Changing a nanobody's interface with methylglyoxal synthase

Methylglyoxal synthase is an enzyme that converts dihydroxyacetone phosphate into methylglyoxal. The site studied here was a largely helical surface with an adjoining loop, mixing charged and nonpolar side chains.

Target sequence: MQKTLALVAHDHKKPELIRWSLEHKAELEKHNLVATGTTGGLLQEALNLPVTRYKSGPLGGDQQIGALIAEGKLDALIFFWDPLNPAPHDPDVKALLRLCSVWNLPVACNTSTADMLITSPLFIEGLYERAVPEF

Starting nanobody: QVQLQESGGGLVQPGGSLRLSCAASGRTISDIGVSWFRQAPGKEREFVAVAGRNGGKNFYADSVQGRFTVSRDDAKNTVYLQMNSLKPEDTAVYYCAIAESKSSGRGIDYWGQGTQVTVSS

Predicted starting complex, target first:
Amino acid sequence: MQKTLALVAHDHKKPELIRWSLEHKAELEKHNLVATGTTGGLLQEALNLPVTRYKSGPLGGDQQIGALIAEGKLDALIFFWDPLNPAPHDPDVKALLRLCSVWNLPVACNTSTADMLITSPLFIEGLYERAVPEF
Amino acid sequence: QVQLQESGGGLVQPGGSLRLSCAASGRTISDIGVSWFRQAPGKEREFVAVAGRNGGKNFYADSVQGRFTVSRDDAKNTVYLQMNSLKPEDTAVYYCAIAESKSSGRGIDYWGQGTQVTVSS
Repeated sequence: MQKTLALVAHDHKKPELIRWSLEHKAELEKHNLVATGTTGGLLQEALNLPVTRYKSGPLGGDQQIGALIAEGKLDALIFFWDPLNPAPHDPDVKALLRLCSVWNLPVACNTSTADMLITSPLFIEGLYERAVPEF
Repeated sequence: QVQLQESGGGLVQPGGSLRLSCAASGRTISDIGVSWFRQAPGKEREFVAVAGRNGGKNFYADSVQGRFTVSRDDAKNTVYLQMNSLKPEDTAVYYCAIAESKSSGRGIDYWGQGTQVTVSS
């Protein structure tokens, strides 16, 4: 079943996202991919993955991804944010993770969790129905 | 049938420059991104840069931003990696690579043979 996945990485984490995406390209190609503009451009050019590109982070791309979460338009978020650099983006990271928690969206912030998510029959074979809260 | 051949590697002192070339045959490359990866001894192969398809943007790993520049010459079916301000940690085998839109289950469909870059005194 086709899923919609958002892919976002901070600059220092983009090589890790490429490595992960390369390893899982065959599965990723089956799904709708959305990304912020810089991450999406990188994936399109380096891996030739069709990606719906939103604005770059500085231009509101994180808020656009957050809107997709709140509107129930994502099935998962792969979010490789950078925990080791000074973090001018801490509010943006917290905002996205908060929305994932509110809407019970699967989110992976490292390759270990992303590997488990993209290979799990619960996710890719539809054996899991996300409990979406009602408010 | 698609072949990628890197050249231009060598030994260089810290702070020096090298220009790598990736010549492609068996396929025109104007409509596809051509990536550079590198692998240091004992480490995983890592993304360095991508020369975007004609009219597209180039992208760089954070570790090389501002020091490396990619370019392409579509008439020669070749991409380049200009490496400036080289550091010992840039020592690696450098590969160019292409991922096709219709993957056969692998992420990268074509790799070059690699060219060694060594940065030391």

Residues are numbered sequentially along each chain, not by an antibody scheme. All structures and effects on binding were computational predictions, and none was measured. Each mutant carried three substitutions to the current lead, so no outcome could be assigned to one alone.

In the starting model, which was the first lead, the nanobody's framework residues F37 and F47 rested against the target's I18, and its E44 formed a salt bridge with the target's R19. The binding loops CDR2 and CDR3 supplied most of the other contacts.

The first mutant combined S35R in CDR1 with R53K and F59L in CDR2. S35 had grazed the target's A46, R53 had held E45 by a salt bridge and a backbone hydrogen bond, and F59 had covered T38, G41, L42 and E45. This variant was predicted to bind far worse. It could not be placed reliably, leaving the cause open, though leucine may have covered too little of the surface under the aromatic ring.

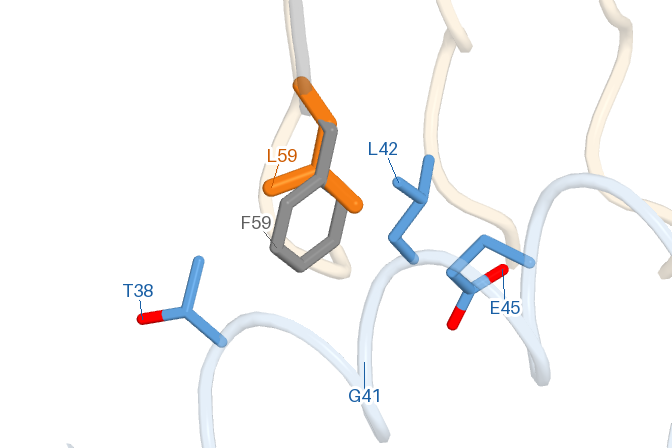
F59L, laid onto the earlier pose beside target T38, G41, L42 and E45, with the old side chain gray, the new one orange and target residues blue. Each close-up shows one of several predicted models, with close polar atoms joined by dashes; the description keeps to bonds found in a majority of the models.

Next came I32L in CDR1 with I108V and D109V in CDR3. I32 had brushed the target's N48, I108 had leaned on L22, and D109 had lacked a lasting partner. Predicted affinity increased, and this mutant became the current lead. L32 settled against N48, and neighboring G33 gained a backbone hydrogen bond to it. V109 took over the contact with L22, while V108 only skimmed K25. The binder's F37 also shifted from I18 to R19. Replacing a carboxylate with a nonpolar group beside a leucine plausibly helped, as did the closer fit at N48.

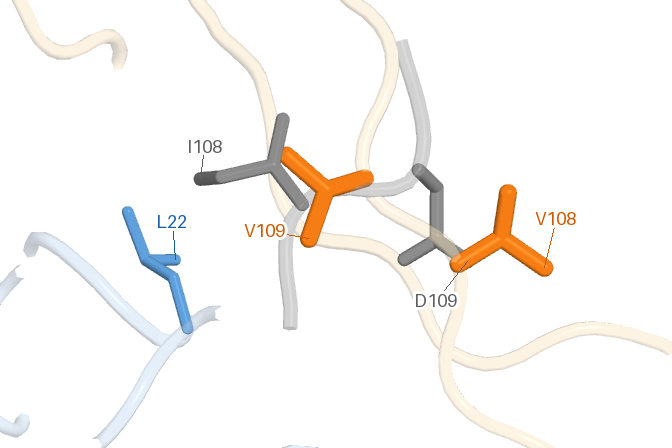
I108V and D109V near target L22, with the old binder laid onto the new pose.

V50P, G107P and V109T followed. V50 in CDR2 had touched the target's L42 and E45, the backbone of G107 had hydrogen-bonded to E29, and V109 had met L22. Computed affinity turned out far lower, and no dependable complex emerged. Proline restricts the backbone and has no amide hydrogen to donate, so either proline could have disrupted the fit.

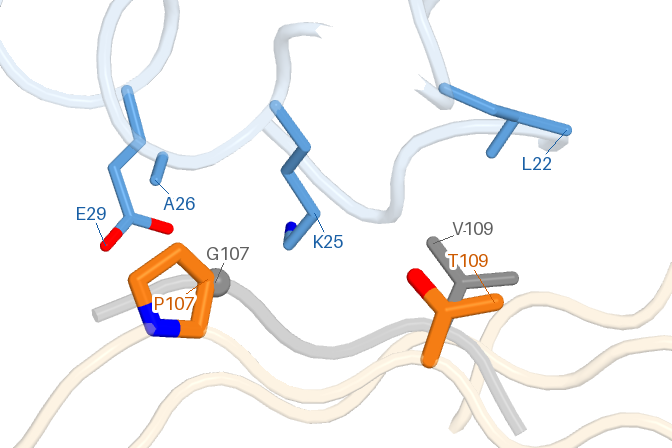
G107P and V109T, laid onto the earlier pose near target L22, K25, A26 and E29.

Another mutant carried G52A in CDR2 with S101R and R106K in CDR3. G52 had lightly touched the target's E45, S101 had hydrogen-bonded to E29, and R106 had just reached E29. The variant was predicted to bind better and became the current lead. A52 rested against E45, and R101 made a backbone hydrogen bond to K25. The backbones of S103, G105 and K106 now bonded to E29, as did the S103 side chain, although V109 loosened from L22. The gain probably came from CDR3 settling around the E29 carboxylate, since neither new basic residue formed a salt bridge.

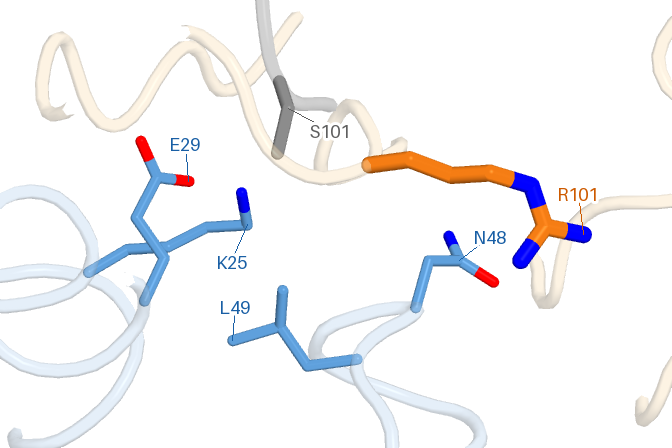
S101R with target K25, E29, N48 and L49.

A99G, K102D and G107S were then tried in CDR3. A99 had nestled against the target's K25 and L47 with a backbone hydrogen bond to N48, K102 had lain against E29, and G107 had bonded to E29. Modelled affinity decreased, so the lead was kept. G99 retained only the bond to N48, and D102 disengaged. S107 bonded to K25 and E29, but R101 and S103 lost their hydrogen bonds. Removing alanine's methyl group and bringing an acid near E29 were both plausible costs.

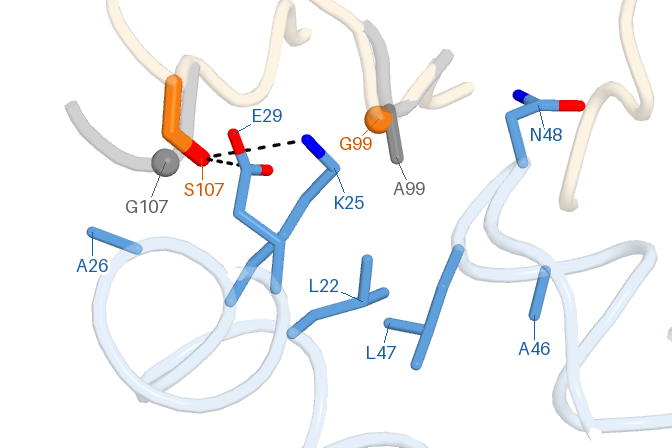
A99G and G107S with target residues including K25, E29, L47 and N48.

The next substitutions were G33D, E100P and G105P, at residues whose backbone hydrogen bonds had reached the target's N48, K25 and E29, respectively. Expected affinity was far lower, and the mutant was discarded without a trustworthy pose. The prolines may have distorted CDR3, or the aspartate may have crowded the target's loop.

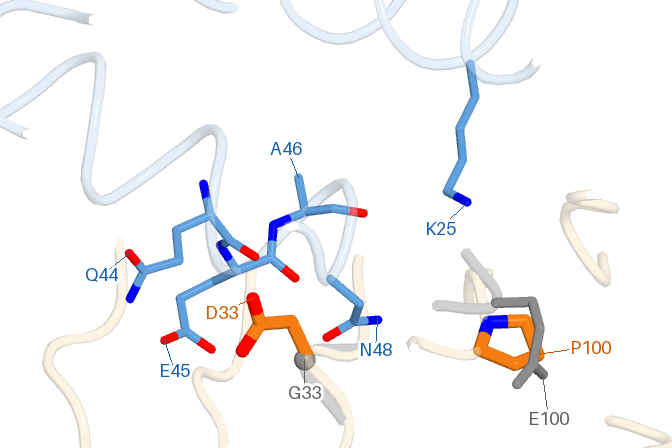
E100P and G33D, laid onto the earlier pose near target K25, E45 and N48.

E100L, R101G and S103A altered two residues with backbone bonds to the target's K25 and a serine bonded to E29. This variant was predicted to bind worse than the lead. L100 kept its backbone bond, showing that this contact did not require glutamate. However, G101 made only glancing contact, A103 fell away, and G105 and K106 lost their bonds to E29. A more flexible loop lacking the serine hydroxyl may have held its shape less well.

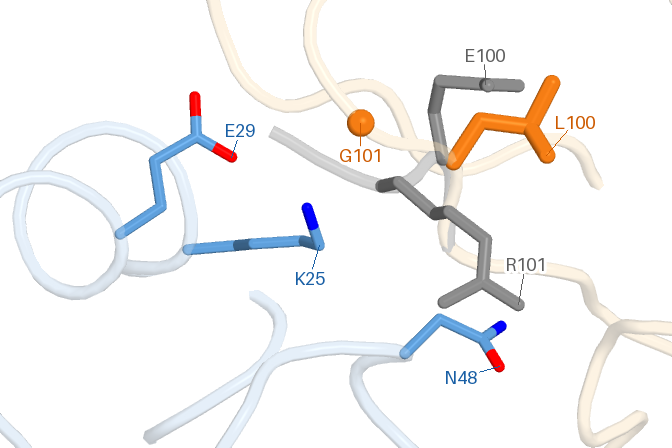
R101G and E100L with target K25, E29 and N48.

F59Y, A99L and G105S each enlarged a residue. F59 had covered the target's T38, G41 and L42, A99 had sat against K25 and L47, and G105 had bonded to E29. Predicted affinity dropped sharply relative to the lead, and the model found no convincing placement. Leucine may have overfilled the space around alanine, though the added hydroxyls could also have interfered.

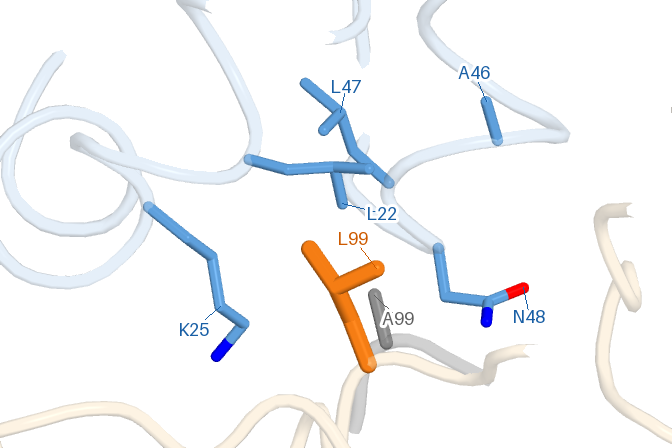
A99L with target L22, K25, A46, L47 and N48.

S103G, G105E and G107T changed three residues that had all hydrogen-bonded to the target's E29. Computed affinity came out lower, and the lead stood. G103 scarcely reached E29, E105 and T107 made no persistent contact, and R101 and K106 lost their backbone bonds too. Replacing the glycines probably disfavored the turn around E29, and the new glutamate may have been repelled by it.

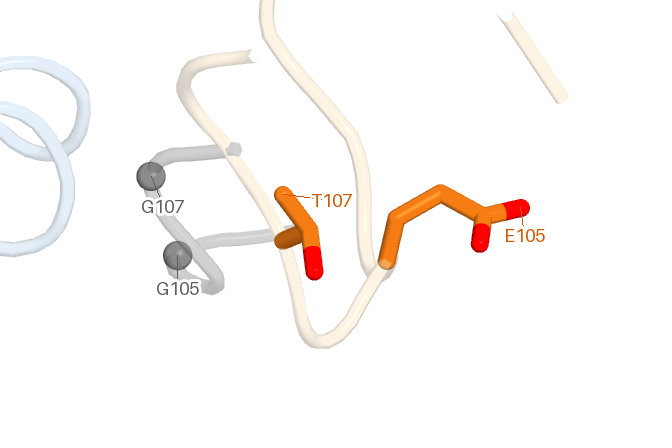
G107T and G105E, with the old binder laid onto the new pose and no target residue close enough to draw.

In the mutant with E100D, G107S and V108Y, the original residues had made a backbone bond to the target's K25, a backbone bond to E29 and a faint contact with K25, respectively. It was predicted to bind far worse. D100 lost its bond, and Y108 found no partner. S107 bonded to K25 and touched A26, but R101 and S103 lost their hydrogen bonds, as in the earlier G107S mutant. This repetition suggested that serine here might pull the loop out of its arrangement.

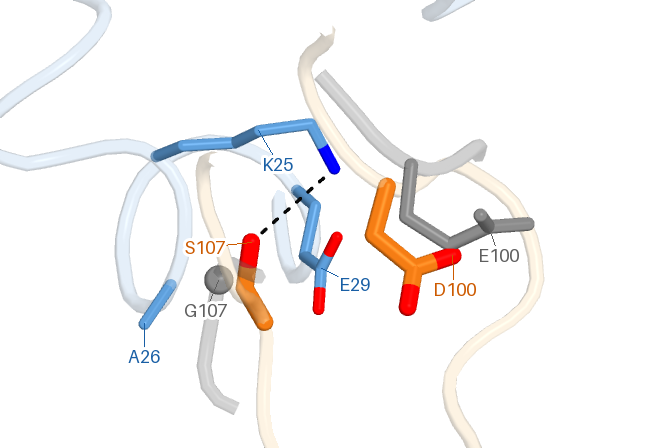
G107S and E100D with target K25, A26 and E29.

E100L returned alongside S103L and V108R. E100 had bonded to the target's K25, S103 had bonded to E29, and V108 had skimmed K25. Modelled affinity fell far below the lead's. L100 again kept its backbone bond, but L103 and R108 did not engage, and R101 and G105 lost their bonds. Leucine could not replace the serine hydroxyl, which likely weakened the hold on E29. V109 regained L22, evidently without compensating.

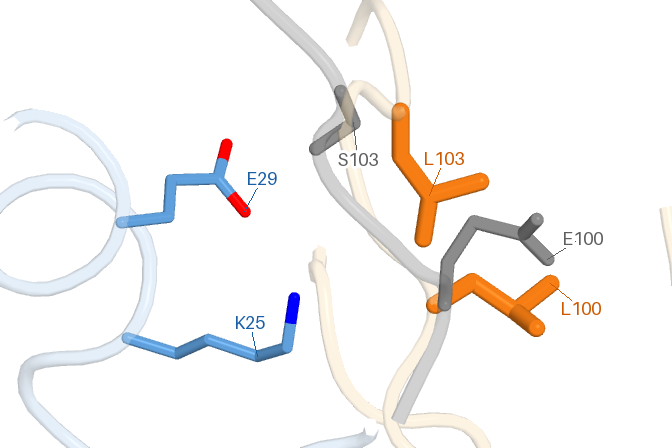
E100L and S103L with target K25 and E29.

G33R, A99M and S103Y put large side chains at small positions. G33 and A99 had both bonded to the target's N48, and S103 to E29. Expected affinity turned out far lower, with no credible binding arrangement. Crowding was a reasonable explanation, because these backbone bonds required a close approach.

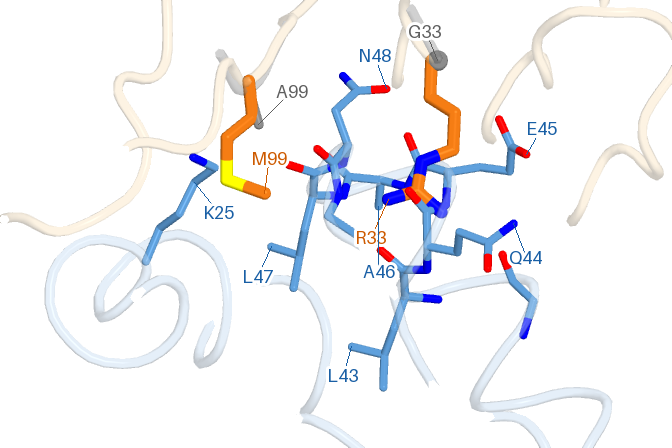
A99M and G33R, laid onto the earlier pose near target residues including K25, L47 and N48.

G33Y was then combined with R53Y and S104D. G33 had bonded to the target's N48, R53 had lain along E45 with a backbone bond to it, and S104 had grazed E29. The variant was predicted to bind far worse, and its placement was uncertain. Bulk at position 33 may again have obstructed the fit, while the other substitutions removed a positive charge near E45 and added a negative one near E29.

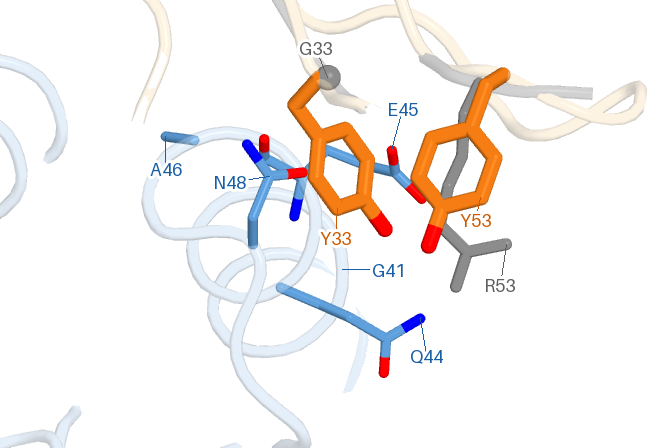
G33Y and R53Y, laid onto the earlier pose near target residues including E45 and N48.

S103N, G107E and V109W replaced two hydrogen-bond partners of the target's E29 and a valine that lightly touched L22 and K25. Predicted affinity decreased steeply, and no reliable pose was obtained. Glutamate may have both hindered the turn and repelled E29, and tryptophan may have been too large.

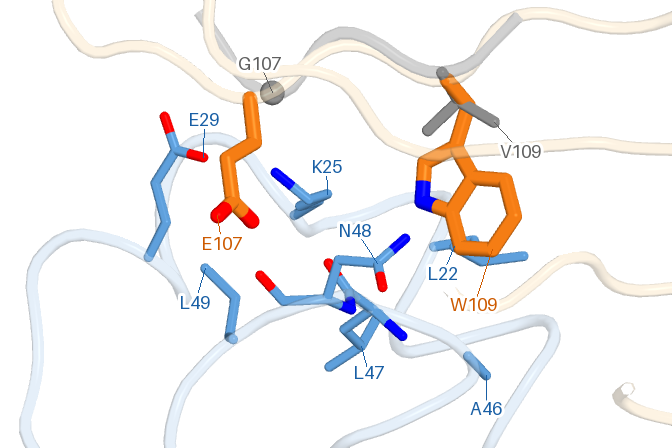
G107E and V109W, laid onto the earlier pose near target residues including L22, K25 and E29.

V50M, F59H and A99Y affected the binder's contacts with E45, with T38, G41 and L42, and with K25 and L47, respectively. Computed affinity proved far lower, and the complex could not be modelled with confidence. As with leucine and methionine, tyrosine at position 99 may have lacked room, while histidine offered a smaller, more polar ring than phenylalanine.

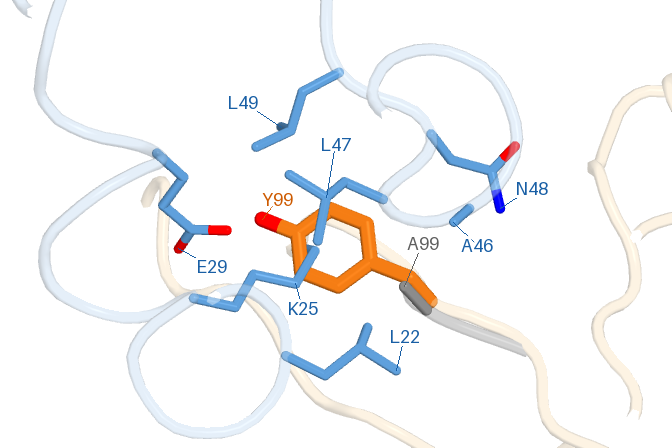
A99Y, laid onto the earlier pose near target residues including K25, L47 and N48.

The best design overall therefore carried I32L, G52A, S101R, R106K, I108V and D109V. It was predicted to bind far better than the starting nanobody, with a confidently modelled interface.

Final nanobody: QVQLQESGGGLVQPGGSLRLSCAASGRTISDLGVSWFRQAPGKEREFVAVAARNGGKNFYADSVQGRFTVSRDDAKNTVYLQMNSLKPEDTAVYYCAIAERKSSGKGVVYWGQGTQVTVSS

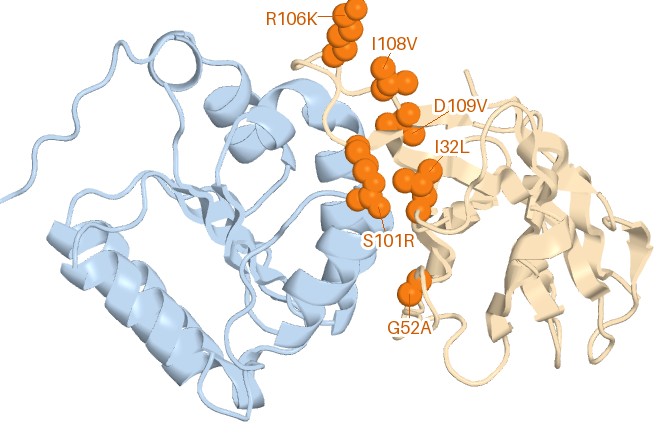
The final complex, with the target pale blue, the binder pale orange and side chains that differ from the start as orange spheres.

The predictions favored a binder that brought its backbone close to the target's K25, E29 and N48. Around E29, that meant serine at binder position 103 and glycines at 105 and 107, with E100 and R101 bonding to K25 through the backbone. Near N48, they favored glycine at 33 and alanine at 99, whose small side chain fitted against L47, with leucine at 32 alongside.

Elsewhere, the favored design kept F47 and F59 over the target's nonpolar patch around I18 and L42, F37 against L22, and E44 paired with R19. It surrounded the target's E45 with V50, A52 and R53, and had valine in place of aspartate at 109. Although no substitution was tested alone, the predictions argued against bulk at 33 and 99, replacing F59, prolines at the interface, added acids near E29, and new side-chain contacts gained at the expense of CDR3's backbone hydrogen bonds.